Interviewer: The target is a Dabb family protein from Eubacteriales: MVKHFVIWKLKDAFTVDQNIDHARKIKRSLEGLKGQIDGLVDIKVQDELLSSSSGTVLLDTTFVDEAALKAYQTNPKHLEVASFVRSVAQERLSADYEC

The starting minibinder is: LYYYIRQMKNPEDAAEIMRLYERAMAAVDDPGADFNEIAYELMRAVWNYGSDEVFDAMVEDFKEIYARWRARQ

In silico complex, binder last:
């Protein structure tokens, strides 16, 4: 199986309250992909991170294999969510590994 | 998507995204091509180097492109 973790930092141009709402929407939208994407085993989003965190929103996904992870990235259901995330995020880091 | 790629400020990035887009379009109907790999490379390039307009255009284009590819699988 493959793990795909992403951490985003939301844009500083938004207020704290706006970014709370943006993080909630990211969580709803990404977790809503559960059961909708071939090879997506599990998806969880943490939209309330502790202040010790360098980012704002954490994605934790599991795929059956690396091919499923790649196909997920360009699935139109994911791309619509990615478009929203891109509009509110200023930084993105990711880690992918076999497990 | 071509229109927005041509508007990009960095010509090397625009050329790479154009090349990847053309590869993805050719891969839709080519059973010997790995469409998901090529599409993934395109998405990564557009995310990292594309304008917001290029990204949004890719999102719209992929609704049809992905459906065509799936129908042949």
């Amino acid at each position: 199986m493959v793990k795909h973790f992403v951490i985003w930092k939301l844009k500083d141009a938004f207020t704290v309250d706006q970014n709370i709402d943006h993080a909630r929407k990211i969580k709803r939208s990404l977790e809503g992909l559960k059961g909708q994407i071939d090879g997506l085993v599990d998806i969880k989003v943490q939209d309330e991170l502790l202040s010790s965190s360098s980012g704002t929103v954490l994605l934790d996904t599991t795929f059956v294999d690396e091919a499923a992870l790649k196909a997920y990235q360009t699935n139109p259901k994911h791309l619509e969510v990615a478009s929203f995330v891109r509009s509110v995020a200023q930084e993105r880091l990711s880690a992918d590994y076999e497990c | 998507l071509y229109y927005y790629i041509r508007q990009m400020k960095n010509p090397e990035d625009a050329a790479e995204i154009m090349r990847l887009y053309e590869r993805a379009m050719a891969a839709v109907d080519d059973p010997g091509a790995d469409f998901n790999e090529i599409a993934y490379e395109l998405m990564r390039a557009v995310w990292n180097y594309g304008s917001d307009e290029v990204f949004d255009a890719m999102v719209e284009d992929f609704k049809e492109i992905y459906a065509r590819w799936r129908a042949r699988q």

Designer: All structures and outcomes here come from prediction rather than measurement, so real binding may differ.

Interviewer: What does A39W+S51L+F55L do to the binder?

Designer: Predicted affinity is much lower, and the starting sequence remains the working design. Originally, A39 rests against the target's T74, loop residue S51 grazes its R86, and F55 covers its A82, S83 and R86. The variant has no reliably modelled placement, so its contacts cannot tell us which mutation is responsible.

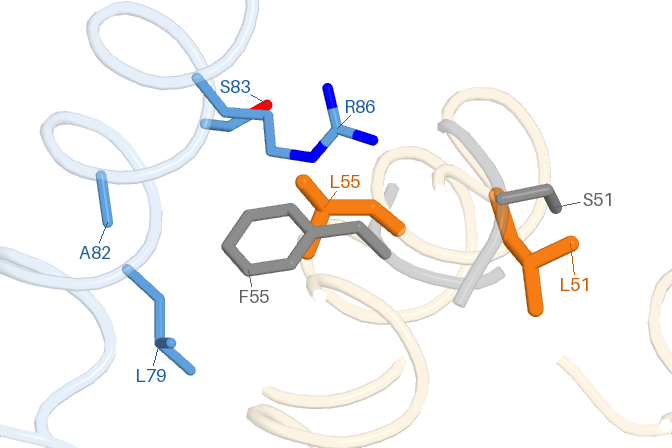
F55L and S51L beside target L79, A82, S83 and R86, with old side chains gray, new ones orange and target residues blue. Here and below, any dashes link polar atoms that lie close in one sampled model; some don't hold up in repeat predictions, and the text doesn't count them.

Interviewer: What about W47I, in the binder's third helix?

Designer: It is predicted to be harmful. The tryptophan lies against the target's A82, R86 and R92, whereas isoleucine keeps only the backbone hydrogen bond to R86. A short, branched side chain probably cannot reach across that patch.

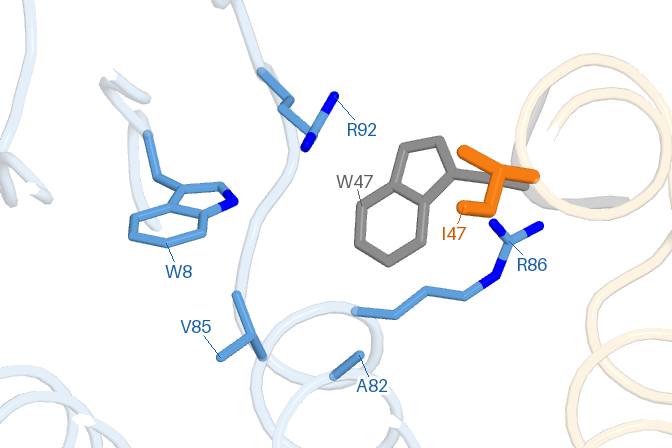
W47I with target W8, A82, V85, R86 and R92.

Interviewer: And N36Q+A39R+D61A?

Designer: The modelled interface deteriorates sharply. R39 adds hydrogen bonds to the target's T74, but Q36 largely loses the asparagine's contact with target A71, and binder W47 no longer packs against target R86. Position 61 makes no lasting contact either way. The new bonds apparently fail to offset the losses, though no single mutation can be blamed.

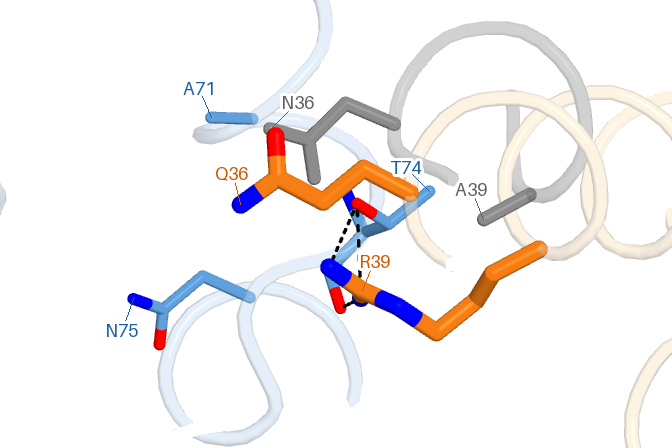
A39R and N36Q with target A71, T74 and N75.

Interviewer: How does R44M fare?

Designer: Predicted affinity is higher, and this becomes the working design. In the third helix, R44 has no steady partner, while methionine settles against the target's R92. Binder W47 also gains contact with target V85. Plausibly, a flexible nonpolar chain suits the hydrocarbon part of R92 better than another positive charge does.

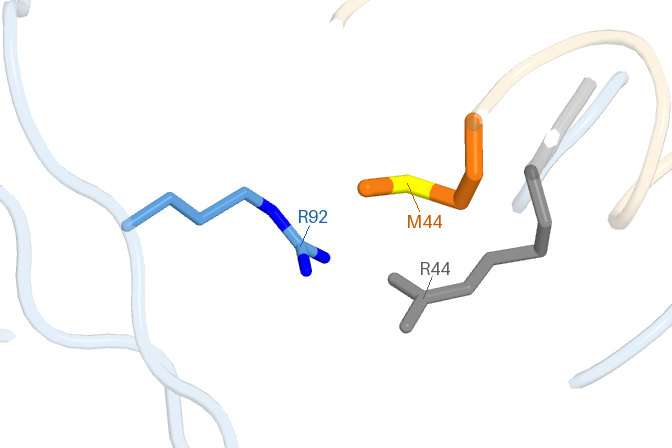
R44M with target R92.

Interviewer: What happens with W47E?

Designer: It is predicted to destabilize the complex, so the working design keeps W47. That ring spans the target's W8, A82, V85, R86 and R92, while glutamate only brushes R86. Binder M44 loses R92 too. Despite the nearby arginines, no salt bridge forms in this variant to make up for the lost packing.

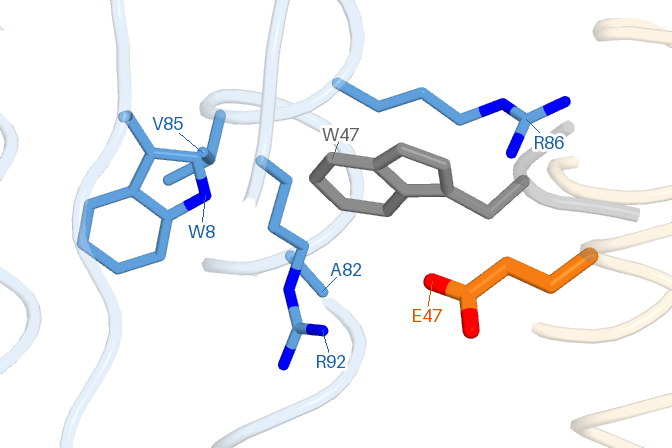
W47E with target W8, A82, V85, R86 and R92.

Interviewer: And R70E, in the binder's fourth helix?

Designer: It is predicted to be harmless, but offers no gain and is not kept. A salt bridge to the target's D38 gives way to neighbouring negative charges. That would ordinarily be unfavorable, so this pairing seems to contribute little.

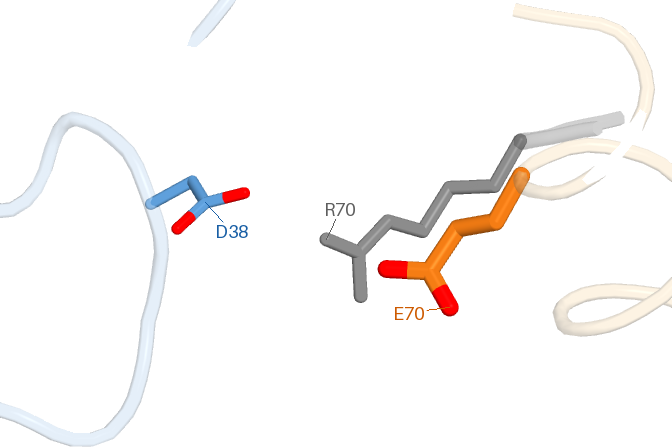
R70E with target D38.

Interviewer: What comes of W47E+I65V+W69R?

Designer: The predicted effect is strongly negative. Glutamate again gives up the tryptophan's broad contact, only skimming the target's R86 and R92. In the fourth helix, R69 loses the contact W69 makes with target A71, and position 65 has no steady partner before or after. W47E alone is already costly in this working design, but the other mutations' shares cannot be separated.

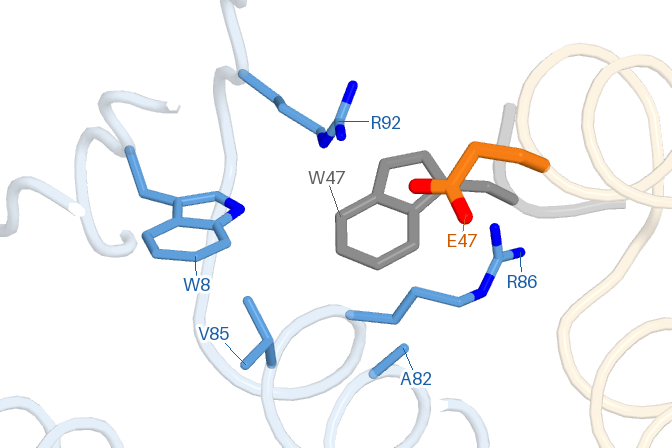
W47E with target W8, A82, V85, R86 and R92.

Interviewer: Does N36V change anything?

Designer: Predicted affinity is lower. Valine touches the target's K70 and A71 just as asparagine does, so the local contacts do not explain it. Farther along the third helix, M44 loses target R92 and W47 loses target V85, which may reflect a shift in how the binder sits.

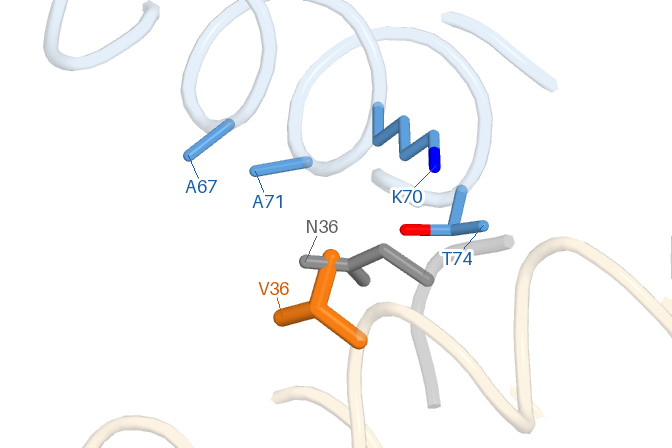
N36V with target A67, K70, A71 and T74.

Interviewer: What about W47F+F55L+F62K?

Designer: This is predicted to be very harmful. Beforehand, W47 and F55 flank the target's A82 and R86, and F62 rests on its T74 and L79. Afterwards, the binder's position is too uncertain to read contacts from. Shrinking two aromatics while putting a charge beside L79 may disrupt too much nonpolar packing at once.

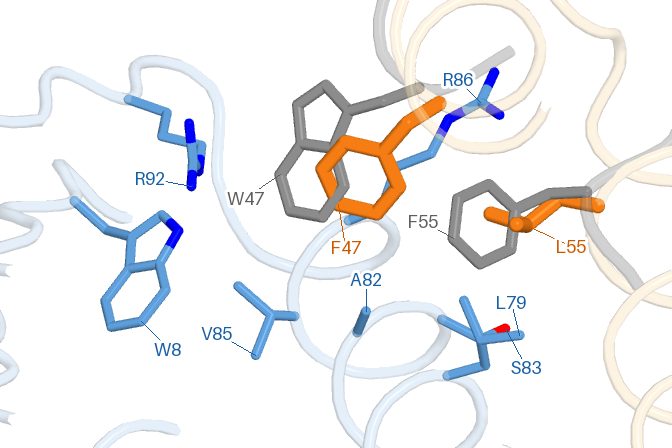
W47F and F55L with target W8, L79, A82, S83, V85, R86 and R92.

Interviewer: And M43Y+W47E+D56F?

Designer: The modelled interface improves, making this the working design. Where M43 makes only glancing contact, tyrosine fits against the target's Q73, T74, H78 and L79. In the fourth helix, F56 trades the aspartate's hydrogen bond to target S83 for packing across S83, R86 and S87. E47 now forms salt bridges with target R86 and R92 and keeps the backbone hydrogen bond to R86, although binder M44 loses R92.

W47E alone is unfavorable, so its surroundings evidently matter. The new rings may replace the lost packing and seat the glutamate near the arginines, but the credit belongs to the combination.

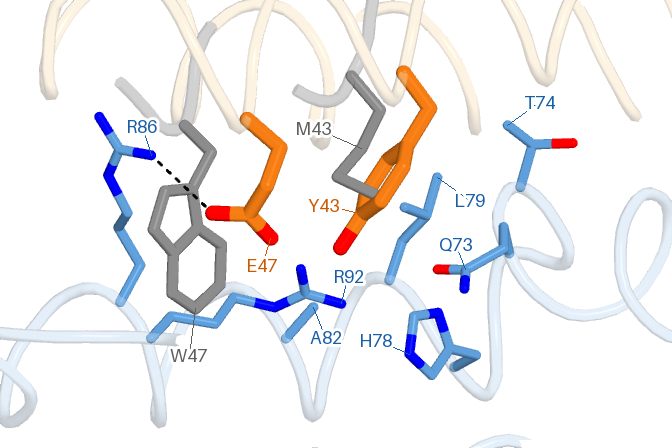
W47E and M43Y with target Q73, T74, H78, L79, A82, R86 and R92.

Interviewer: What does I38V do in the binder's third helix?

Designer: Predicted affinity is essentially unchanged, and I38 stays. Neither side chain has a lasting contact with the target, so trimming a methyl group probably matters little to the interface.

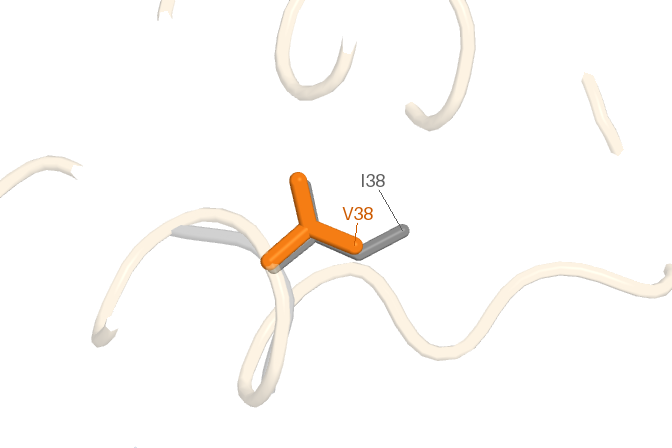
I38V, with no target residue near enough to draw.

Interviewer: And S51D, in the loop between the third and fourth helices?

Designer: It is predicted to destabilize the complex greatly. Like serine, aspartate only grazes the target's R86, forming no salt bridge. Meanwhile binder E47 loses its backbone hydrogen bond to R86, and binder V59 loses target S83. Another negative charge beside the binder's E47 and D52 might disturb the loop, though that is an inference.

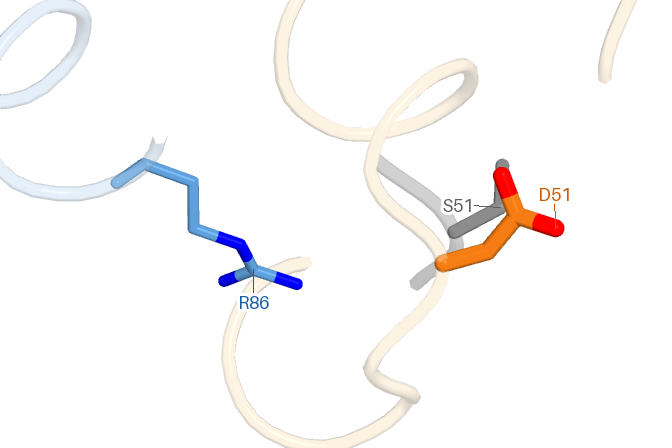
S51D with target R86.

Interviewer: How about W69R on its own?

Designer: The predicted effect is neutral, and it is not carried forward. In this working design, W69 already lacks a steady target contact, and arginine finds none. Binder Y66 gains a hydrogen bond to target T74 and binder V59 loses target S83, with no evident net benefit.

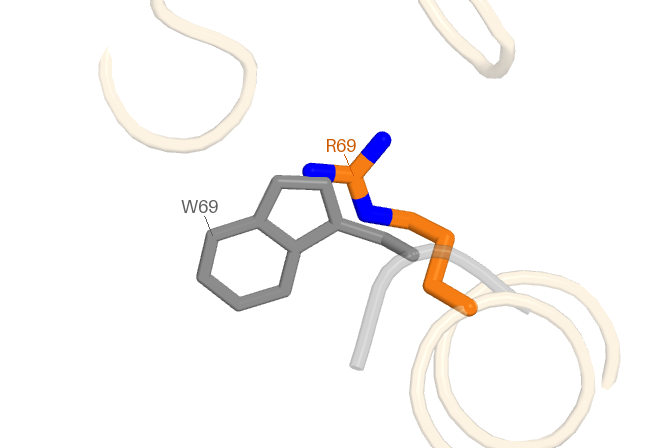
W69R, with no target residue within drawing range.

Interviewer: What is the result of F56E+V59A+K63R?

Designer: Predicted affinity is lower. All these mutations sit in the fourth helix. E56 hydrogen-bonds to the target's S83 but gives up the ring's packing across S83, R86 and S87. A59 scarcely reaches target L79 and S83, which valine touches. R63 keeps the positive charge yet loses the salt bridge to target E80. Any of these losses could contribute.

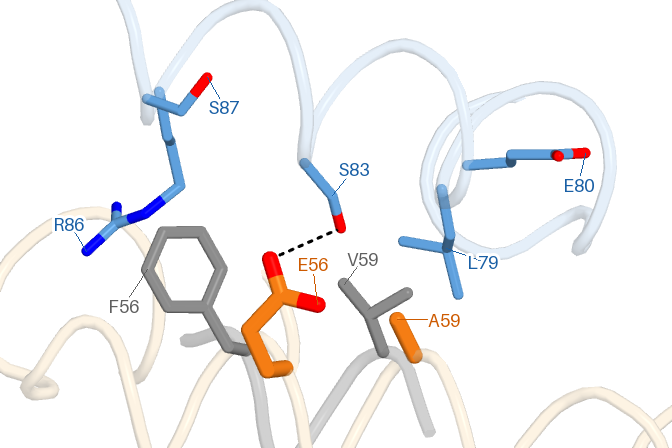
F56E and V59A with target L79, E80, S83, R86 and S87.

Interviewer: And Y66R, farther along that helix?

Designer: The modelled interface deteriorates. Tyrosine lies against the target's N75 and P76. Arginine keeps P76 and hydrogen-bonds to target T74, but leaves N75. A flat ring probably suits this surface better, since exposed hydrogen bonds must compete with water.

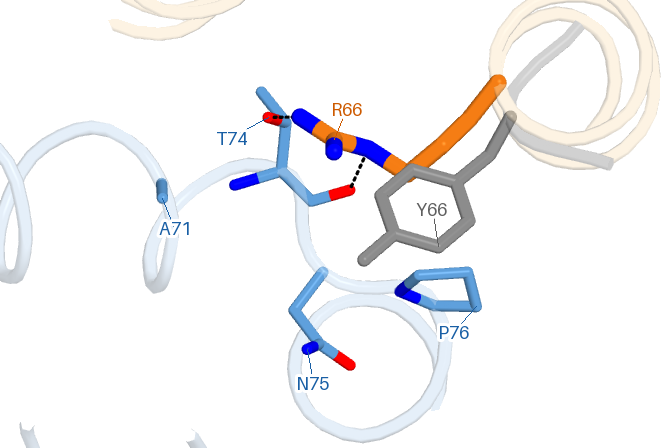
Y66R with target A71, T74, N75 and P76.

Interviewer: What about V59Y?

Designer: It is predicted to be harmful. Valine touches the target's L79 and S83, whereas tyrosine touches L79 and E80. Binder K63 loses its salt bridge to E80, and binder F56 loses target R86 and S87. The larger ring seems to make its contacts at its neighbours' expense.

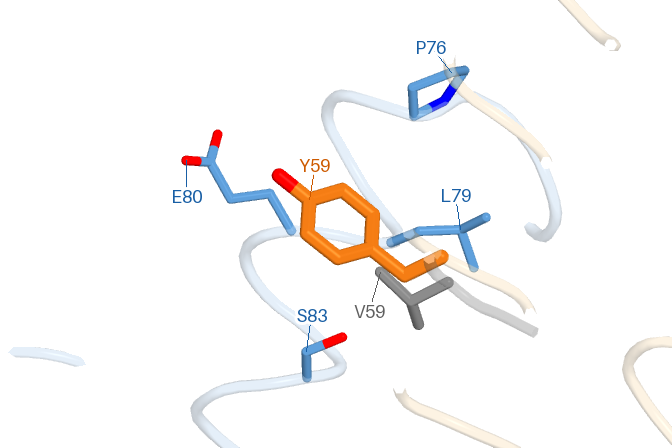
V59Y with target P76, L79, E80 and S83.

Interviewer: And F62L?

Designer: It is predicted to be helpful and enters the working design. Leucine only lightly touches the target's T74 and L79, where phenylalanine makes firmer contact. However, binder K63 now lies against target P76 and L79, and binder M44 meets target Q73, while binder V59 loses target S83. A smaller nonpolar side chain may let the surrounding residues settle closer.

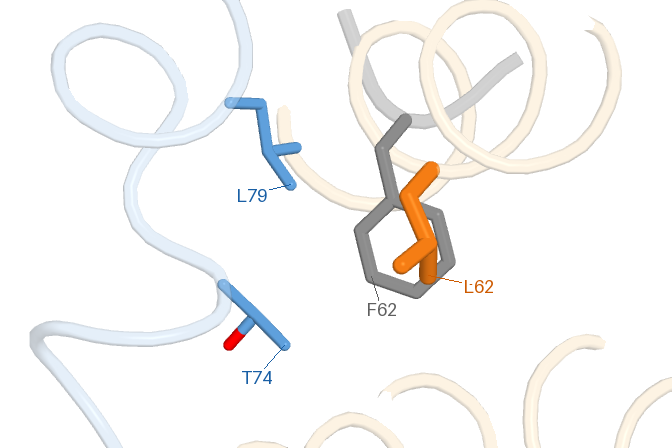
F62L with target T74 and L79.

Interviewer: Which design comes out best overall?

Designer: The one carrying M43Y+R44M+W47E+D56F+F62L. Its predicted affinity is much higher than at the start, and its interface is modelled with confidence. Its sequence is: LYYYIRQMKNPEDAAEIMRLYERAMAAVDDPGADFNEIAYELYMAVENYGSDEVFFAMVEDLKEIYARWRARQ

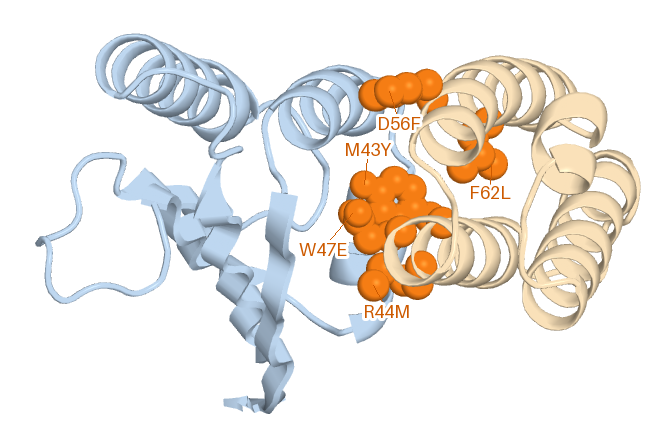
The whole final complex, with the target pale blue, the binder pale orange and side chains that differ from the start as orange spheres.

Interviewer: What does this target want from a binder?

Designer: The predictions favor two helices covering the target's surface from K70 to S87 and reaching its R92. On the binder's third helix, they favor N36 at target A71, acidic E37 and aromatic Y40 at target K70, and nonpolar M44 near target Q73. Aromatics at binder positions 43 and 56, covering the target's Q73 to A82 and S83 to S87, are favored as a set with E47, which pairs with target R86 and R92. Without those rings, tryptophan does better at 47.

Target R86 is also held by the binder's G50 backbone, acidic D52 and aromatic F55. Around target L79, the predictions favor moderate nonpolar side chains, binder V59 and L62, with binder K63 pairing with target E80 and binder Y66 against target P76.

They disfavor aspartate at binder position 51, valine at 36, isoleucine at 47, tyrosine at 59 and arginine at 66, while the substitutions at binder positions 38, 69 and 70 matter little on their own. More generally, they discourage trading well-fitted packing for extra hydrogen bonds, or adding bulk that costs neighbouring residues their contacts.